A tryptophan on a helix, with its broad aromatic ring, is the landmark of this site on methylated-DNA–protein-cysteine methyltransferase from Eubacteriales. Our binder is a nanobody. Every structure and binding effect here is a model's prediction, not an experimental finding.

Target: MSRTEETFTGYIDTPIGLLEIKGTKKEIVSVSFTDKKSKTSCLSEEVEKCRKELKEYFEGKRHNFTCKIRLEGTDFQKKVWQELLNIGYGEVASYKEVACKIGKDNACRAVGNANNKNKISIIVPCHRVVGAGGELTGYAAGLWRKKWLLDHEKKHINAF

Starting nanobody: EVQLVESGGGVVQPGGSLRLSCAASGSSVRDTMLAWYRQAPGKQRELVALIMFEDSIWSADSVKGRFTISRVNAKDTVYLQMNSLRPEDTALYYCYMMKLDSGRFYDYWGQGTLVTVSS

The two are predicted to dock like this:
């Protein structure tokens, strides 16, 4: 008999679309852009914390997140996503640089695929990974959102 | 040569209304992302309202319910309808456009139009 953790859902209206936050009592499991709001029944403490931190991020007042996250995927995907967490606010890394740091320097295409399967947008900063010439390639929520997030971080990197 | 020219700023009393216009020349506003930013004296420039490529709109909490962004593609113009104005809305208002052209994103800014709310 499979067990199912109680799941909590929150929403935040952002300049670049509606974000849906899903989590358990203890951890955030997804942050994604969505076109519509499903009915939410209640917020967990961690989902509310995440929602508040994302609001501060969009206001330009937060550079780092403290809410607890759960990374669910293959061992390779988790290696990629863990390395993304090392890319600082307002900074970028290339797909090749990420591949090299996880010890698989010939895996740029696979890194790109893992980057696009990120389930926790913004907090796991897949938007900070760019092509070798700085080109914007691959973003599940659309390249214009990736550009907006990068521009947003540049504007606020030196603020407060 | 894309240019954005704002107009419609001025002096208005608290509770009043203004409509800002931003006319684009050298580009259509169709299939762009458009926004209004403002900068009050001594403060950082802040995003006020945004209209996305697919016409979804967003407004900052400080102006929600009072300011509405819209675009009219036939006129290549984006608007900011500003109602129930408050002294804290006093700022230089900037039009911004993000355009995808030939596989690259381009950012365009206007020069700004001043809005002063005072009695």
């Amino acid at each position: 008999m499979s067990r199912t953790e109680e799941t909590f859902t929150g929403y935040i209206d952002t300049p670049i679309g509606l974000l849906e936050i899903k989590g358990t009592k203890k951890e955030i499991v997804s942050v994604s852009f969505t076109d519509k709001k499903s009915k939410t029944s209640c917020l967990s403490e961690e989902v509310e914390k995440c929602r508040k931190e994302l609001k501060e991020y969009f206001e330009g007042k937060r550079h780092n997140f403290t809410c607890k996250i759960r990374l669910e995927g293959t061992d390779f995907q988790k290696k990629v996503w863990q390395e993304l967490l090392n890319i600082g606010y307002g900074e970028v890394a290339s797909y090749k640089e990420v591949a090299c740091k996880i010890g698989k320097d010939n895996a740029c295409r696979a890194v790109g695929n893992a980057n696009n399967k990120n389930k926790i947008s913004i907090i796991v900063p897949c938007h900070r990974v760019v092509g070798a010439g700085g080109e914007l390639t691959g973003y599940a929520a659309g390249l214009w959102r990736k550009k907006w997030l990068l521009d947003h971080e540049k504007k606020h990197i030196n603020a407060f | 040569e894309v240019q954005l020219v704002e107009s419609g700023g001025g002096v208005v009393q608290p509770g009043g209304s203004l409509r800002l216009s931003c006319a684009a020349s050298g580009s259509s506003v169709r299939d762009t992302m458009l926004a209004w930013y403002r900068q009050a004296p001594g403060k950082q420039r802040e995003l006020v309202a945004l209209i996305m490529f697919e016409d979804s709109i967003w407004s900052a909490d400080s102006v929600k319910g009072r300011f509405t962004i819209s675009r009219v593609n036939a006129k290549d113009t984006v608007y900011l309808q500003m109602n129930s104005l408050r002294p804290e809305d006093t700022a230089l208002y900037y039009c911004y456009m993000m355009k995808l052209d030939s596989g690259r994103f381009y950012d365009y800014w206007g020069q700004g139009t001043l809005v002063t709310v005072s009695s």

Numbering runs sequentially along each chain, without an antibody scheme. That tryptophan is the target's W144, with K147 further along its helix and P15 on a nearby loop.

We begin with L50I and F53I in the nanobody's CDR2. L50 rests on target P15, and F53 on target W144. Does predicted binding rise?

Result: Yes, it rises, and this design becomes the current lead. Both isoleucines keep those partners. Binder L100 gains contact with target W144, while binder M52 loses G17 and W144, and binder M98 loses W148. Repacking may explain the gain, but neither mutation can be credited alone.

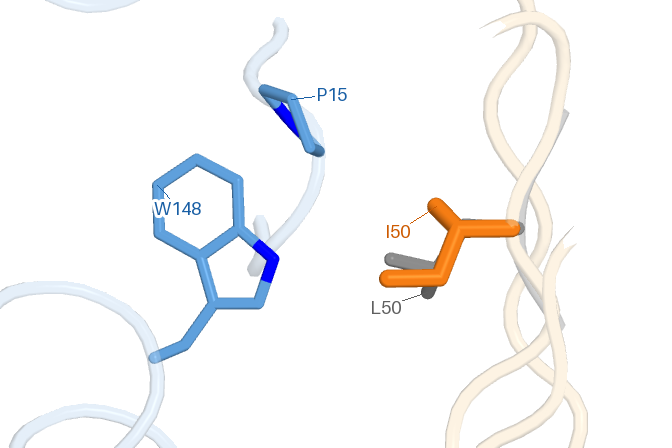
L50I near target P15 and W148, with the old side chain gray, the new one orange and target residues blue. Only one of the repeated predictions is pictured each time, with dashes for its possible hydrogen bonds; the text goes by what most predictions agree on, which may be fewer bonds.

Next come I53F, where isoleucine touches target W144, and D101S, at a CDR3 position without steady target contact. Better, worse or a tie?

Result: Worse in the model, so neither is kept. F53 still meets W144 and S101 finds no steady partner, while binder M52 replaces L100 against that tryptophan. These contacts offer no clear explanation.

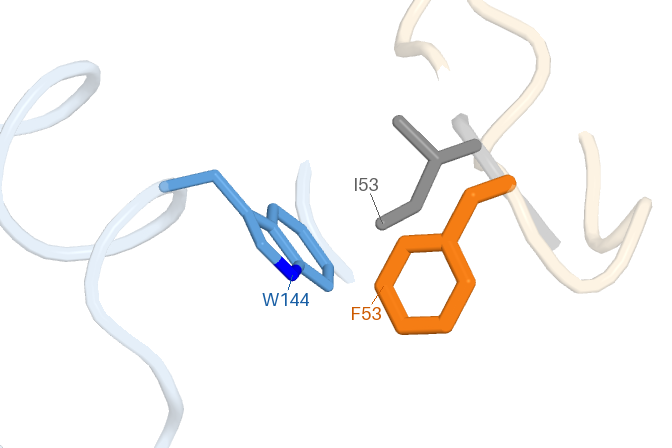
I53F beside target W144.

Now take M98Q and K99V in CDR3. M98 lies against target W144 and K147, while K99 only grazes W144. How does the pair change affinity?

Result: It is predicted to lower it sharply, and the model cannot place the nanobody reliably. Polar glutamine may pack less well than methionine, though K99V could also disturb the loop.

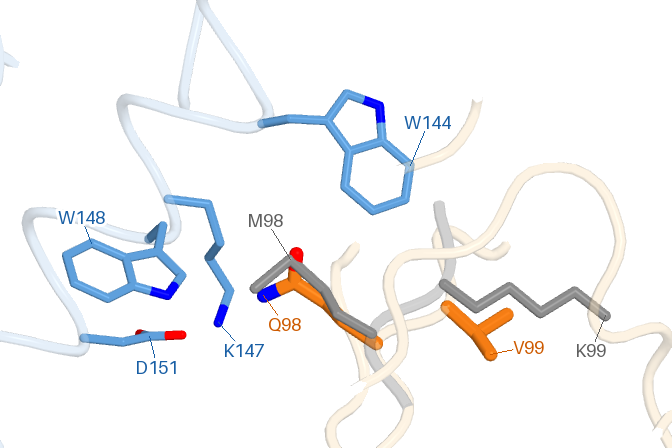
M98Q and K99V overlaid on the earlier pose, near target W144, K147, W148 and D151.

Also in CDR3, F105 nestles among target L136, L143, W144 and K147, and D107 forms a salt bridge with K147, close to the target's acidic D151. Does binding rise with F105S and D107E?

Result: No, predicted binding falls steeply. The nanobody adopts a different pose, with both new residues against target K68, E107 pairing with its charge and S105 hydrogen-bonding to the backbone of target I69. Losing the phenyl ring plausibly unseats the original interface, although E107 may contribute.

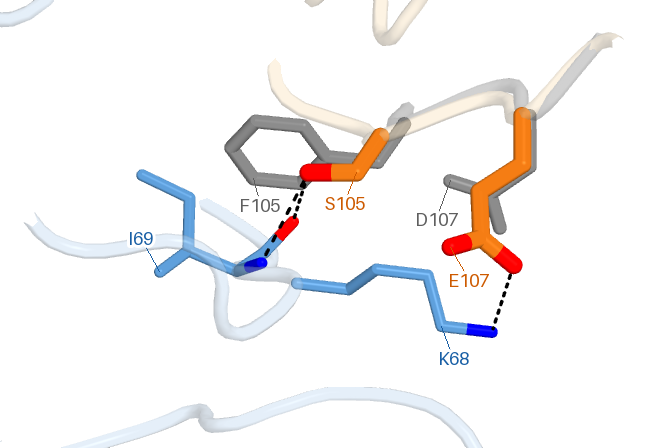
F105S and D107E near target K68 and I69, with the old binder overlaid on the new pose.

M98Y and F105Q replace two hydrophobic binder residues that share target W144 and K147. Would you call this design better, worse or tied?

Result: Far worse by prediction, with no dependable pose. Tyrosine may be too bulky at 98, and glutamine too polar at 105.

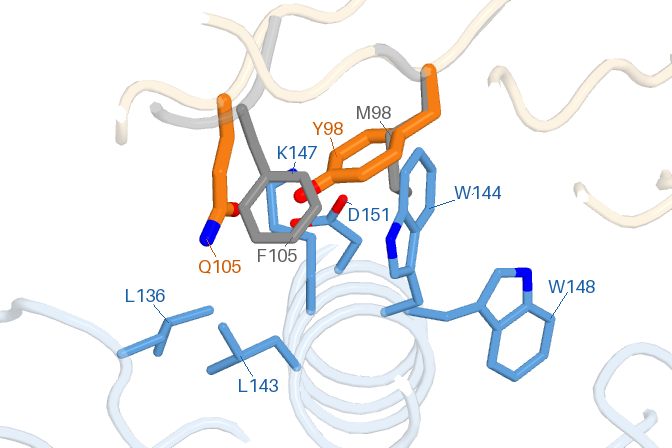
M98Y and F105Q overlaid on the earlier pose, near target L143, W144 and K147.

The next design pairs W58I with M98H. In CDR2, W58 covers target D13, T14 and P15, while M98 leans on target W144 and K147. What happens to affinity?

Result: Computed affinity drops heavily, and no convincing complex emerges. Isoleucine offers less surface than tryptophan, and histidine is more polar than methionine, so both patches may suffer at once.

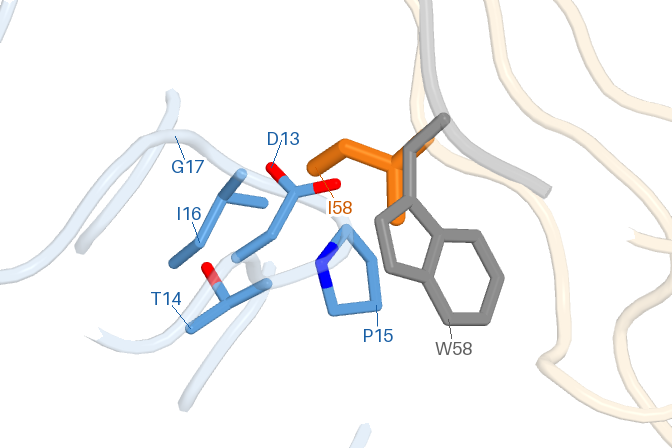
W58I overlaid on the earlier pose, beside target D13 through G17.

Consider M52R alone, in CDR2. In the current lead, this methionine touches target I16. Does binding rise?

Result: Yes, predicted binding rises, and M52R joins L50I and F53I in the current lead. Arginine keeps I16, reaches target W144 and hydrogen-bonds to the backbone of target T14 and P15. Binder M98 regains W148 as L100 leaves W144. Arginine probably suits this spot because its long stem can pack while its tip donates hydrogen bonds to backbone carbonyls.

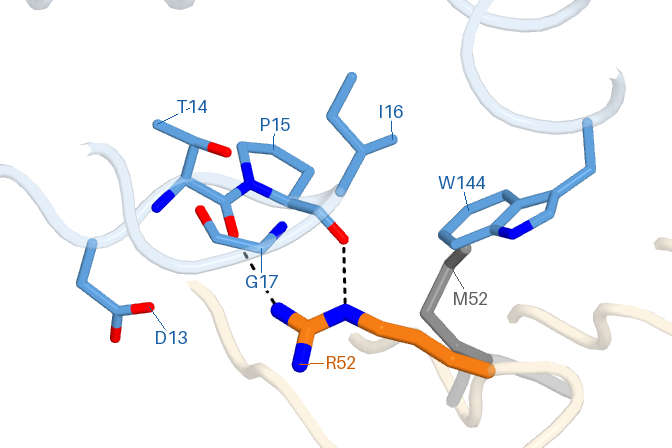
M52R among target D13 through G17 and W144.

Binder I53 sits against target W144, and binder D107 pairs with target K147. How would you tag I53N with D107E: better, worse or tie?

Result: Much worse in the model. N53 has no steady contact, binder R52 loses its hydrogen bond to T14, and binder M98 loses W148. E107 preserves the salt bridge, which points toward lost hydrophobic packing at 53, although the longer acid may share the blame.

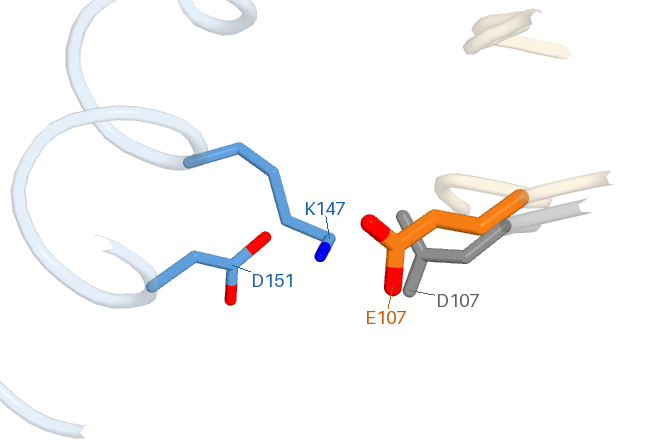
D107E beside target K147 and D151.

D107Y removes the binder aspartate that lies near both an opposite charge, target K147, and a like charge, target D151. How does it change affinity?

Result: Expected affinity falls greatly, and the nanobody's placement becomes uncertain. The salt bridge is probably worth more than any relief from repulsion, and tyrosine's bulk may add to the cost.

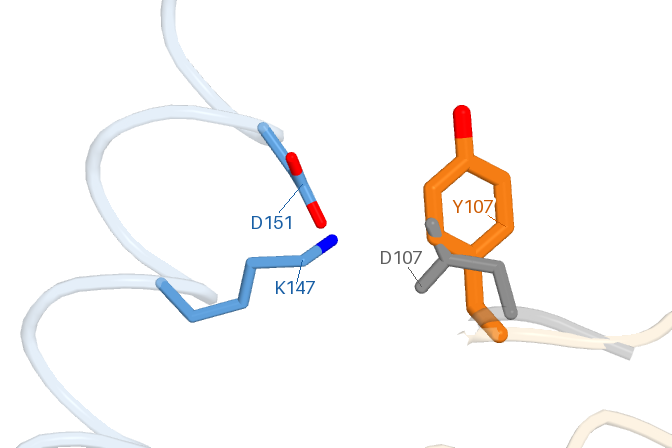
D107Y overlaid on the earlier pose, near target K147 and D151.

Now try M98H with F105L. M98 currently touches target W144, K147 and W148, and F105 touches target L136, L143, W144 and K147. Does binding increase?

Result: No, modelled binding falls a long way, without a trustworthy pose. Leucine is hydrophobic but may not fill the ring's space, and histidine may fit poorly at 98. We cannot separate the two.

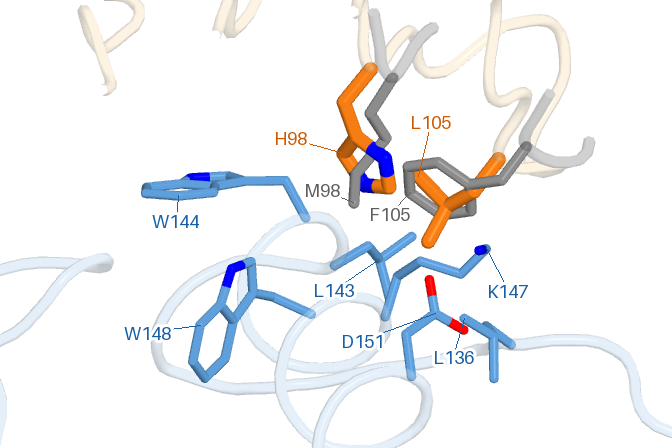
M98H and F105L near target L143, W144, K147 and W148.

I53F and D101S come up again, now alongside R52. As before, I53 contacts target W144 and D101 has no regular partner. Better, worse or a tie?

Result: Better by prediction, and both enter the current lead. F53 rests on W144 and S101 remains unengaged, while binder M98 loses W148 and binder F105 loses L136. The contacts do not explain the gain. Since this same pair hurts alongside M52, its effect appears to depend on residue 52, perhaps through how positions 52 and 53 share W144.

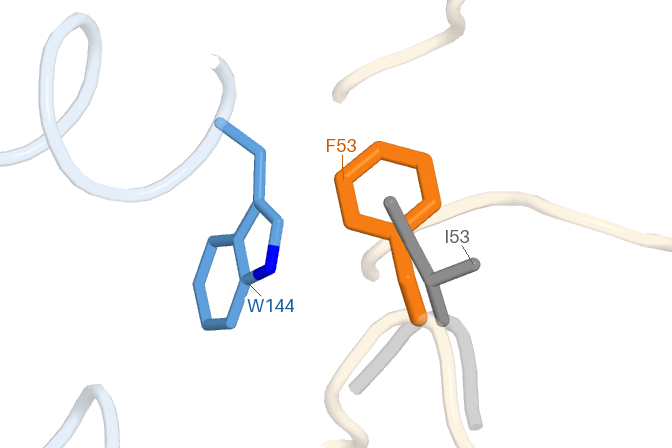
I53F next to target W144.

Binder F105 now lies against target L143, W144 and K147. What does F105I alone do to affinity?

Result: It lowers predicted affinity, so phenylalanine stays. Isoleucine holds L143 and K147 but loses W144, which binder M98 picks up. The flat ring probably spans this patch better than a short, branched side chain.

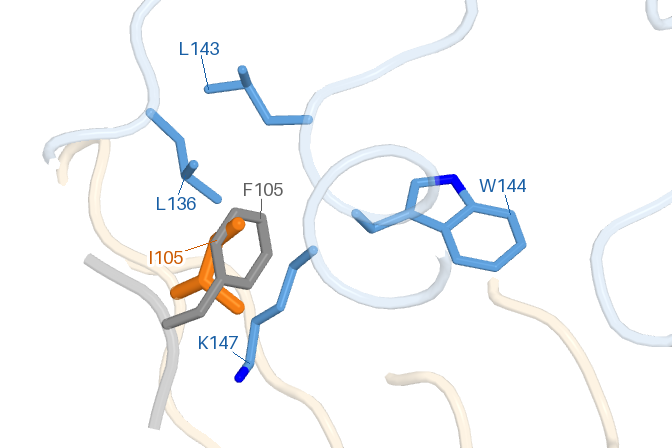
F105I near target L136, L143, W144 and K147.

In CDR2, E54 only brushes target W144 and R145. Does binding rise with E54F?

Result: No, computed binding falls. The new ring makes no lasting contact, so the mutation may leave a hydrophobic group exposed while giving up a weak attraction to R145.

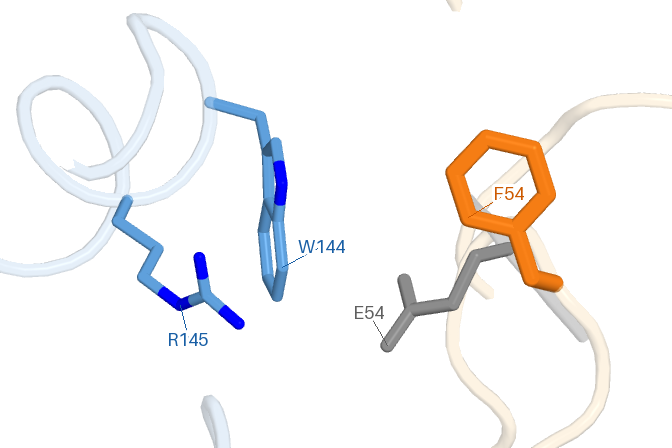
E54F near target W144 and R145.

Binder M98 now touches target K147, while F105 spans target L143, W144 and K147. Is M98Y with F105T better, worse or tied?

Result: Far worse, the model predicts, and it settles on no reliable pose. Threonine probably covers too little of the helix, and a ring at 98 seems unable to replace the one at 105.

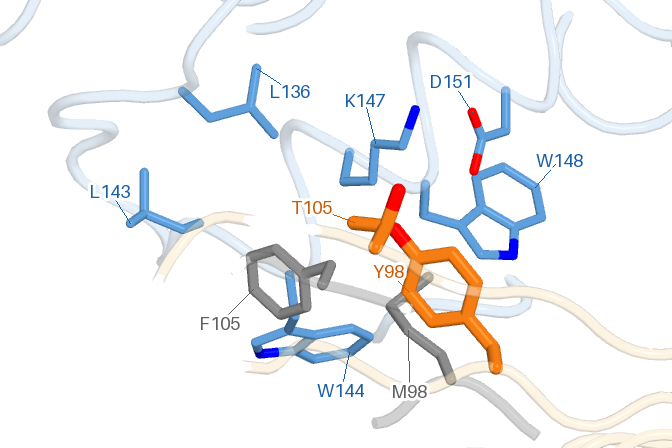
M98Y and F105T overlaid on the earlier pose, near target L143, W144 and K147.

In the current lead, R52 forms a salt bridge with target D13, hydrogen-bonds to the backbone of T14 and P15, and lies against I16, G17 and W144. How does R52H change affinity?

Result: Predicted affinity drops sharply. Histidine keeps the P15 hydrogen bond and the packing against I16 and W144, but loses D13, T14 and G17. Shorter and mostly uncharged, it likely lacks the reach and charge to hold them all.

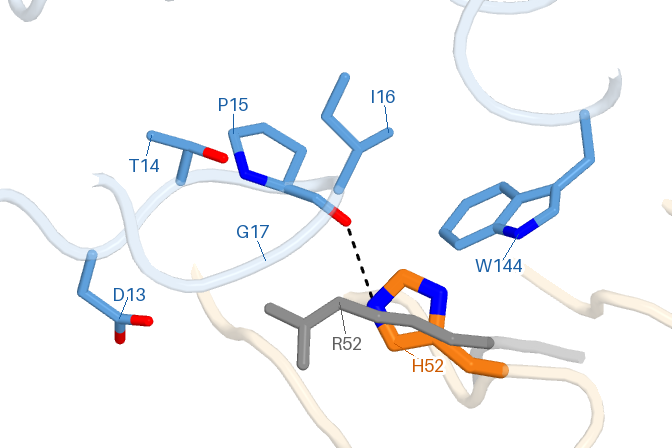
R52H among target D13 through G17 and W144.

The best design overall carries L50I, M52R and D101S, with F53 restored, and is predicted to bind far better than the start.

Final nanobody: EVQLVESGGGVVQPGGSLRLSCAASGSSVRDTMLAWYRQAPGKQRELVAIIRFEDSIWSADSVKGRFTISRVNAKDTVYLQMNSLRPEDTALYYCYMMKLSSGRFYDYWGQGTLVTVSS

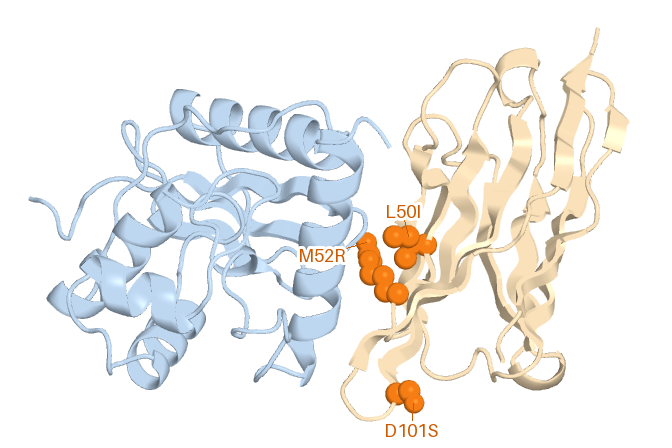
The final complex, with the target pale blue, the binder pale orange and side chains that differ from the start as orange spheres.

So what does this target want? The predictions favor a binder that holds both the P15 loop and the W144 helix. Arginine at binder position 52 links them, doing better than methionine or histidine. Along the helix, they favor phenylalanine at binder 105 and aspartate at 107, facing target K147. Binder 53 seems to need a hydrophobic side chain against W144, with phenylalanine preferred alongside R52 and S101. Binder I50 and W58 cover P15 and M98 leans on K147; all look worth keeping, though none is tested alone.

The predictions argue against shortening R52, removing the ring at 105, trading the acid at 107 for tyrosine, or adding phenylalanine at 54, where it finds no partner. They also favor judging each mutation together with its neighbors, since the same pair can hurt one design and help another.